Engineer: The target is a SKP1-like protein from Brassiceae, possibly a single domain: MEMFVLKSSDDESFEVDEAVVLQSQLLSNLFEDCSGARECKIEEVTGQVLSKVVEYCKSHVVDGGDSSSSSSAAGDALKKWDDKFITRMDLSMVLDLIMTANYLNIKGLFDLTCQRVADEIAACKDHKEIRTKFGIVSDYTAEEEAEGRDGDTCDDTIASEGVGYSCL

The starting antibody Fv is: VH: QVQLVQSGAEVKKPGASVKVSCKASGYTFTNYPINWMRQAPGQGLEWMGWINPKDGETTYADKFQGRVTFTLDTSISTAYMELSRLRSDDTAVYYCARAGAITGALEYWGQGTLVTVSS VL: DVVMTQSPLSLPVTLGQPASISCRSSQSLLNRLGLNYLHWYLQKPGQSPQLLIYLAFNQYSGVPDRFSGSGSGTDFTLKISRVEAEDVGVYYCMQTLTARPTFGQGTKLEIK

Predicted structure:
Amino acid sequence: MEMFVLKSSDDESFEVDEAVVLQSQLLSNLFEDCSGARECKIEEVTGQVLSKVVEYCKSHVVDGGDSSSSSSAAGDALKKWDDKFITRMDLSMVLDLIMTANYLNIKGLFDLTCQRVADEIAACKDHKEIRTKFGIVSDYTAEEEAEGRDGDTCDDTIASEGVGYSCL
Amino acid sequence: QVQLVQSGAEVKKPGASVKVSCKASGYTFTNYPINWMRQAPGQGLEWMGWINPKDGETTYADKFQGRVTFTLDTSISTAYMELSRLRSDDTAVYYCARAGAITGALEYWGQGTLVTVSS
Amino acid sequence: DVVMTQSPLSLPVTLGQPASISCRSSQSLLNRLGLNYLHWYLQKPGQSPQLLIYLAFNQYSGVPDRFSGSGSGTDFTLKISRVEAEDVGVYYCMQTLTARPTFGQGTKLEIK
Repeated sequence: MEMFVLKSSDDESFEVDEAVVLQSQLLSNLFEDCSGARECKIEEVTGQVLSKVVEYCKSHVVDGGDSSSSSSAAGDALKKWDDKFITRMDLSMVLDLIMTANYLNIKGLFDLTCQRVADEIAACKDHKEIRTKFGIVSDYTAEEEAEGRDGDTCDDTIASEGVGYSCL
Repeated sequence: QVQLVQSGAEVKKPGASVKVSCKASGYTFTNYPINWMRQAPGQGLEWMGWINPKDGETTYADKFQGRVTFTLDTSISTAYMELSRLRSDDTAVYYCARAGAITGALEYWGQGTLVTVSS
Repeated sequence: DVVMTQSPLSLPVTLGQPASISCRSSQSLLNRLGLNYLHWYLQKPGQSPQLLIYLAFNQYSGVPDRFSGSGSGTDFTLKISRVEAEDVGVYYCMQTLTARPTFGQGTKLEIK
């Protein structure tokens, strides 16, 4: 089993095996292209966030013999693990994980964290509660709002739950 | 499993209105807006607007503003699109689709409803 | 409205060969989180469109691995590593960054 070192932006080190690396398309390509390299510093990701990424990936390893099949009980256990991992996670960490999973191209983590944000939005009663929960603040001046400028473009986008919350 | 099933083909005369239905199943209807698109024969896809079943809020594309109305019957998980004052260039296949909540990607589409406008 | 421009509009390809379709937007499709709100669809003859790729590069469930997306900001690419007969149809890109989504014109892929 080959071991790799992932370094965070604040220089925390995480030793992981190849099965963890393979879950990130970015890291897989990097280590395959740079034969012999066993360490990568991830400049965009703090140790706190990277720790959560590693925790997710370790729980989603498919054994190297692979075809582990699929029992329905195994799939249910993984779904339950995902729910425990994400449901009560601090929202700021969820948003950091969305950005990090997108950057590292870790599809399972990306989908999981996006669903958690979607659940938070569905629980809000209106766009004002959404802005408060996600820290979205209007930066338009009173004059811009009085002129009827499209100062609430993000409000329209946020109100469009089915089109996406691109202002997040 | 998610399904969107649309009403059948319609033939209309210029000046009439048409109302297309889109019945949803396999998910919580009020959690996801319904988008409407159309596609004229041999042409590309055109977004017409959306409606949010949670509160009935709508957005219409500028081209259809004033001619299109989206409505709902949440008791039967059904969305409706009504297009008024039909013209021959409104002949198209009309689609409903459900978008992903964060992405806006149109993950599930109805089968399409052909509306033919001719004299 | 954001204008989405696809190229080419017609794409004849030999079976088993790669294909590439470009989509360019009139403004950046990045949001505050660095996500690109660009999606790809395939409409096979006589069918409704089906989602292939969401948020620039994420494969939708059930989509073959030979389909991949790339790009950021204003320039995006859909690639098919080896074209199969079932890939025939019209490909559309779509942006959902703004409150008024828009589609590209479509790229018709044909086997020559």

Where do they meet?

Analyst: All structures and binding outcomes here are computed predictions, not measurements. H: and L: mark the antibody's heavy and light chains, target residues have no prefix, and each chain is numbered sequentially.

The light chain covers a helical face bearing I98, N102, F110 and D111. Heavy CDR3 sits against V117 and A118, and both chains touch the target's C-terminal tail, which ends at L168.

Engineer: How does L:Y37D look for binding?

Analyst: Poor; predicted binding deteriorates. This CDR1 tyrosine rests against S166, and the variant has no reliable pose. A short, charged aspartate probably cannot replace the ring's packing.

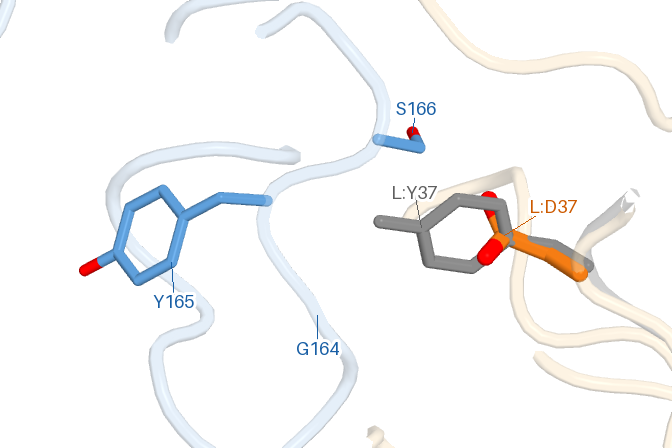
L:Y37D on the earlier pose, with the old side chain gray, the new one orange and target residues G164, Y165 and S166 blue. In every panel, a dashed line is a polar contact in that particular model; the description keeps to bonds found in a majority of the models.

Engineer: Up, down or flat: where does binding go with H:G104D plus L:L35N?

Analyst: Sharply down in the prediction, with no dependable pose. H:G104 in CDR3 makes a backbone hydrogen bond with V163, while L:L35 in CDR1 contacts I98, N102 and F110. Aspartate may crowd the tail, or asparagine may suit that largely hydrophobic patch poorly.

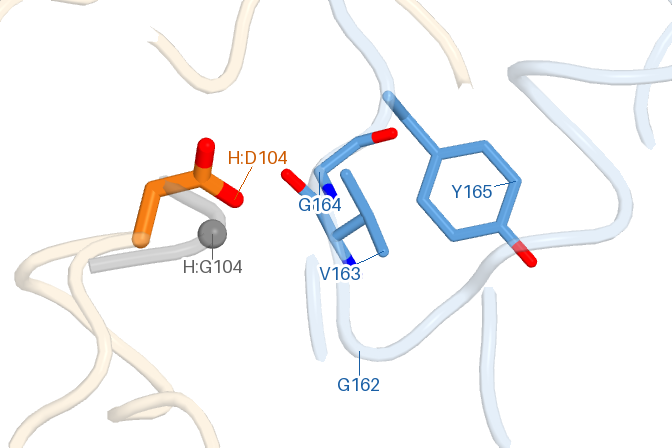
H:G104D on the earlier pose, beside target residues G162 to Y165.

Engineer: Does H:N52Y undermine what the working design does well?

Analyst: Yes, modelled binding is worse. This CDR2 asparagine only grazes A159 and E161. Tyrosine may be too bulky, but the variant cannot be placed reliably, so the cause is unclear.

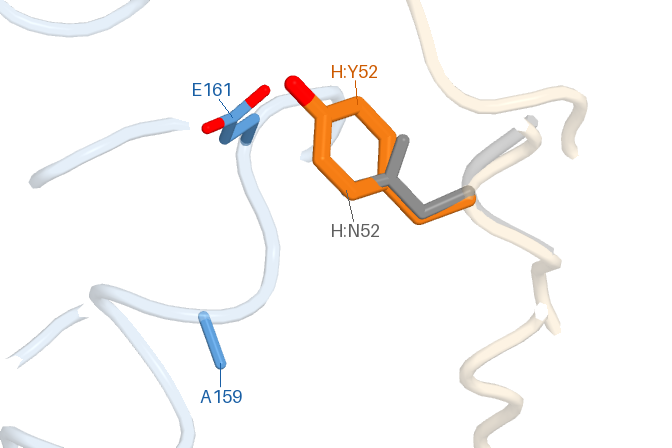
H:N52Y on the earlier pose, near target residues A159 and E161.

Engineer: If the binder carried L:G34T and L:Y54D, would binding get stronger?

Analyst: No, it is predicted to weaken greatly. L:G34 in CDR1 brushes N102, and the framework's L:Y54 hydrogen-bonds to K107 and D111. No trustworthy pose emerges. Aspartate could repel D111, though threonine could also strain the loop.

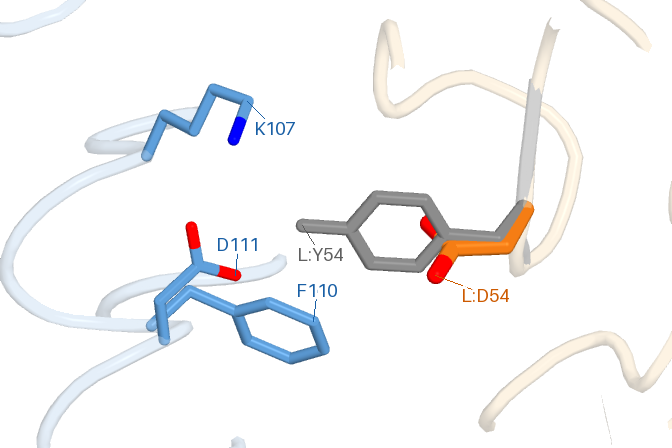
L:Y54D on the earlier pose, with target residues K107, F110 and D111.

Engineer: Is the L:A99H variant a stronger binder?

Analyst: No, it is expected to bind about as well. The CDR3 alanine lies against D156, whereas histidine finds no consistent partner. The pose shifts and H:W50 leaves A159, suggesting that neither contact is essential. The starting sequence remains the working design.

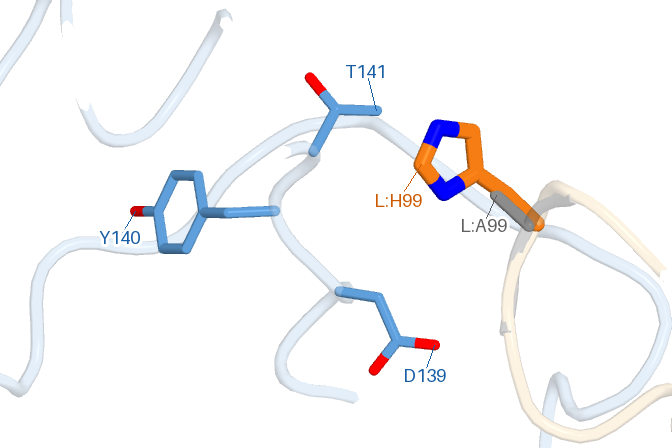
L:A99H with the old binder on the new pose, near target residues D139, Y140 and T141.

Engineer: Does the H:E57Y variant bind less or more avidly?

Analyst: More avidly, by prediction, and it becomes the working design. This CDR2 glutamate skims A159, and tyrosine only skims H127 and I158. Elsewhere, H:D55 gains a hydrogen bond to H127, while H:I102 and L:N31 reach L168. H:P33 loses G162, H:W50 loses A159 and H:I102 loses A118. Removing a negative charge near the acidic tail may be what helps.

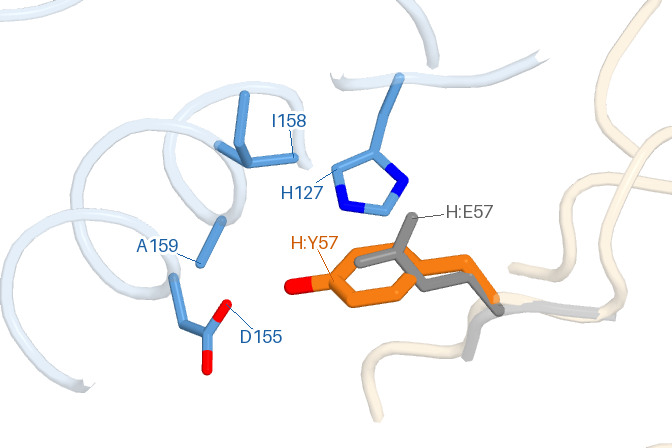
H:E57Y with the old binder on the new pose, near target residues H127, D155, I158 and A159.

Engineer: How does H:Y57G look for binding?

Analyst: Unremarkable, with computed binding about unchanged. Glycine gives up the ring's faint contacts. L:N31 switches its hydrogen bond from L168 to S166, L:G34 bonds to N102 and L:L35 meets I98, while L:Y54 loses its bond to K107. This suggests that shedding glutamate matters more than adding a ring. The working design keeps tyrosine.

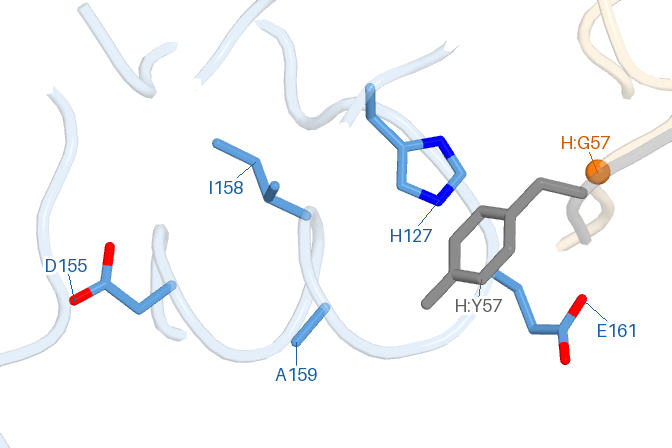
H:Y57G with target residues H127, D155, I158, A159 and E161.

Engineer: Up, down or flat for H:D55H with L:F57Y?

Analyst: Predicted binding goes far down. In the two CDR2 loops, H:D55 hydrogen-bonds to H127 and L:F57 leans on N102 and N105. The variant has no credible pose. Histidine might spoil the polar pairing, or the added hydroxyl might not fit; this round cannot separate them.

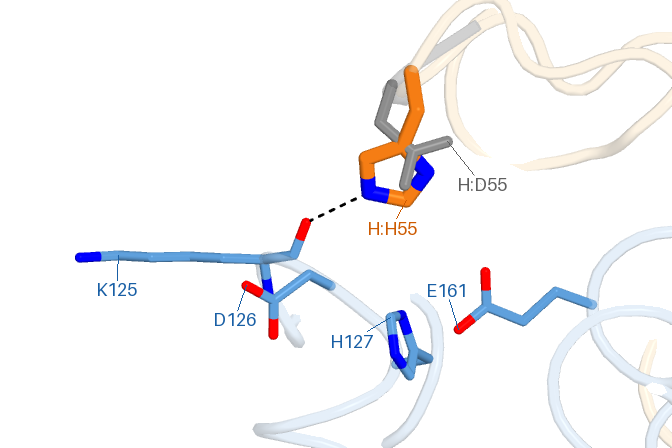
H:D55H with target residues K125, D126, H127 and E161.

Engineer: Do L:R32Y and L:L55D undermine the working design?

Analyst: Yes, severely, in a prediction that leaves the pose unresolved. L:R32 in CDR1 lightly touches F134, G135, I136 and C167, and L:L55 in CDR2 presses against F110. Burying a charge against that ring is plausibly costly, although the arginine change may contribute.

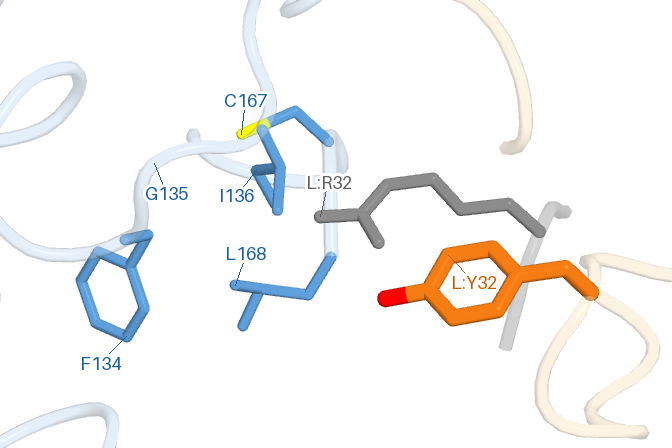
L:R32Y on the earlier pose, with target residues F134 to I136, C167 and L168.

Engineer: Would H:I102L together with L:P101Y strengthen binding?

Analyst: No, it is expected to weaken. In heavy CDR3, isoleucine contacts C114, V117 and L168, but leucine retains only C114. In light CDR3, tyrosine meets V163 as proline does. L:L35 gains I98, and L:Y54 loses its bond to K107. Isoleucine's branching may fit the helix better, but that change is not isolated.

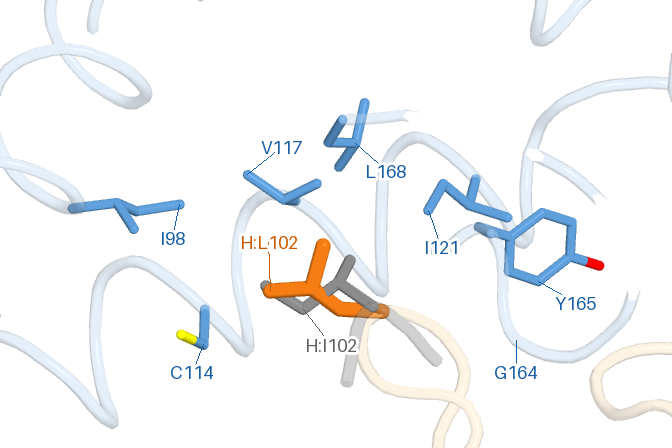
H:I102L among target residues including C114, V117, I121 and L168.

Engineer: Is the H:A99F variant a stronger binder?

Analyst: No, its modelled binding is similar, so alanine stays. This CDR3 position goes from grazing V163 to grazing S160 and E161. As the pose moves, H:P33 gains S160 and E161, and H:N52 bonds to A159's backbone. Packing is lost between H:K54 and A122, H:A101 and A118, and H:I102 and V117. Gains on the tail seem to offset losses on the helix.

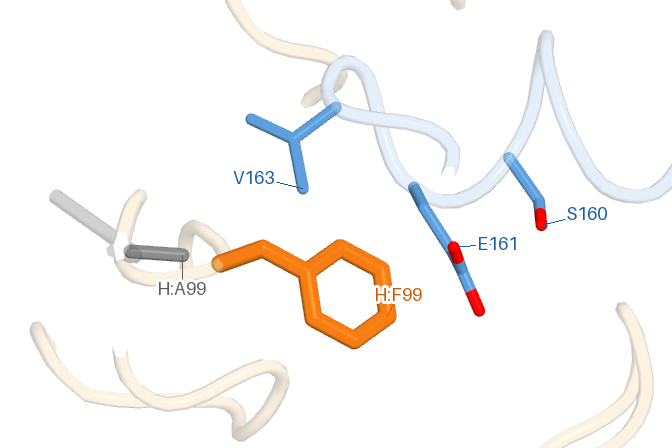
H:A99F with target residues S160, E161 and V163.

Engineer: With L:L55K and L:N58D, does the antibody bind less or more avidly?

Analyst: Much less avidly, as predicted, and without a reliable pose. Both original CDR2 residues contact F110, and L:N58 also hydrogen-bonds to N102. Charges probably suit this aromatic surface badly, though either change could be responsible.

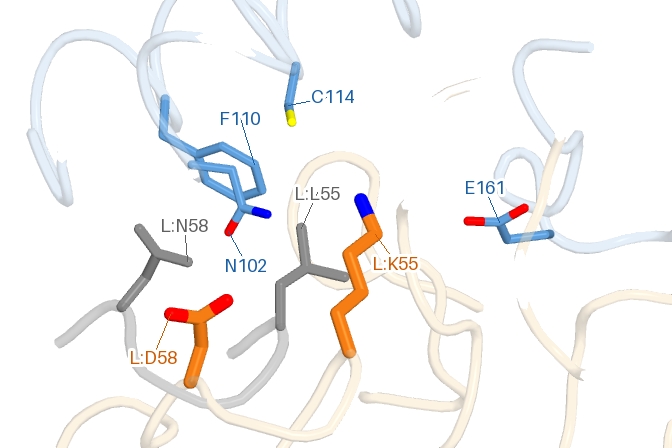
L:N58D and L:L55K with target residues N102, F110, C114 and E161.

Engineer: How does L:N58H look?

Analyst: Promising: predicted binding improves, and the change joins the working design. Histidine keeps both the N102 hydrogen bond and the F110 contact. L:G34 gains a backbone bond to N102 and L:L35 gains I98, while H:D55 loses its bond to H127, and H:I102 and L:N31 let go of L168. A mostly neutral ring that can hydrogen-bond may match this mixed surface better than asparagine or aspartate.

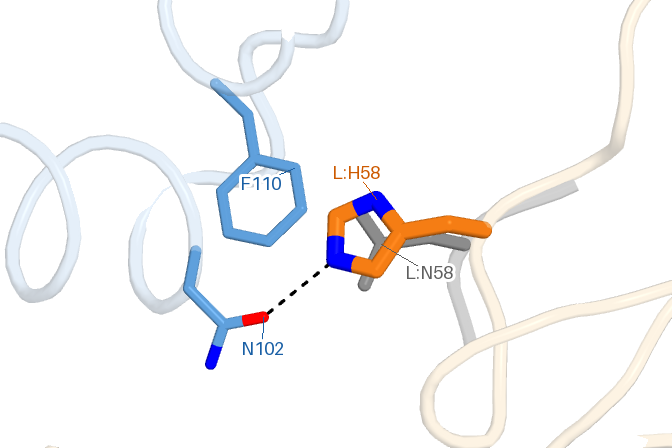
L:N58H with target residues N102 and F110.

Engineer: Up, down or flat for H:K54Y plus H:I102L?

Analyst: Steeply down in the model. H:K54 in CDR2 lies against A122 and bonds to its backbone; tyrosine loses that bond and rests on C124 and K125. H:I102 touches C114, V117 and A118, and leucine drops A118. Leucine again covers less of the helix, but the lost lysine bond may matter as much.

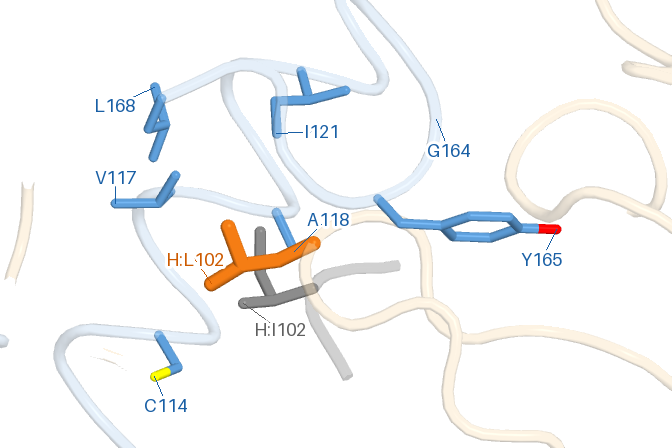
H:I102L among target residues including C114, V117, A118 and I121.

Engineer: Do L:N31G and L:G34Q undermine the working design?

Analyst: No, they build on it, improving predicted binding, and both are kept. In CDR1, L:G31 gives up asparagine's packing and hydrogen bond with S166. L:Q34 trades glycine's backbone bond to N102 for light contact with M99 and N102. Meanwhile L:L33 gains L95 and I98, L:L35 loses I98, and H:D55 meets D126. The loop may reseat to reach hydrophobic surface, though neither change can be credited alone.

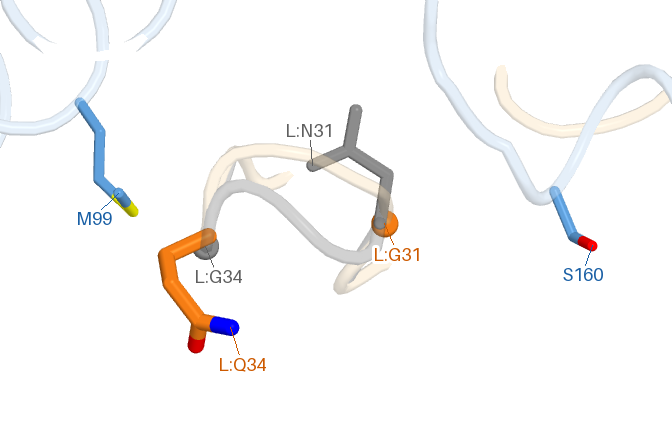
L:N31G and L:G34Q with the old binder on the new pose, near target residues M99 and S160.

Engineer: Which design is best overall?

Analyst: The one carrying H:E57Y, L:N58H, L:N31G and L:G34Q: VH: QVQLVQSGAEVKKPGASVKVSCKASGYTFTNYPINWMRQAPGQGLEWMGWINPKDGYTTYADKFQGRVTFTLDTSISTAYMELSRLRSDDTAVYYCARAGAITGALEYWGQGTLVTVSS VL: DVVMTQSPLSLPVTLGQPASISCRSSQSLLGRLQLNYLHWYLQKPGQSPQLLIYLAFHQYSGVPDRFSGSGSGTDFTLKISRVEAEDVGVYYCMQTLTARPTFGQGTKLEIK

It is predicted to bind far better than the start, with moderate confidence in its interface.

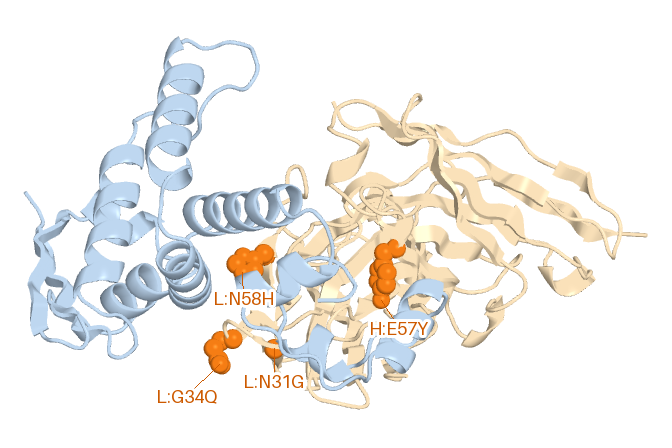
The whole final complex, with the target pale blue, the binder pale orange and side chains differing from the start as orange spheres.

Engineer: What does this target want from a binder?

Analyst: The predictions favor hydrophobic cover on its helices: L:L33 on L95 and I98, L:L35 and L:L55 on F110, and beta-branched H:I102 on C114 and V117. Rings line that surface, with L:F57 against N102 and N105, L:H58 bonding to N102 and L:Y54 to D111. The long donor side chain of H:K54 reaches the backbone of A122 and C124, while heavy CDR3 pairs with the backbone of G164 and Y165, and aromatic L:Y37 holds G162. Tail contacts vary between models, so they are less certain.

The predictions also favor tyrosine or glycine over glutamate at H:57, and L:G31 paired with L:Q34. They argue against aspartate at L:37 and tyrosine at H:52. On the weaker evidence of paired changes, they discourage leucine at H:102 and new charges around F110 and D111.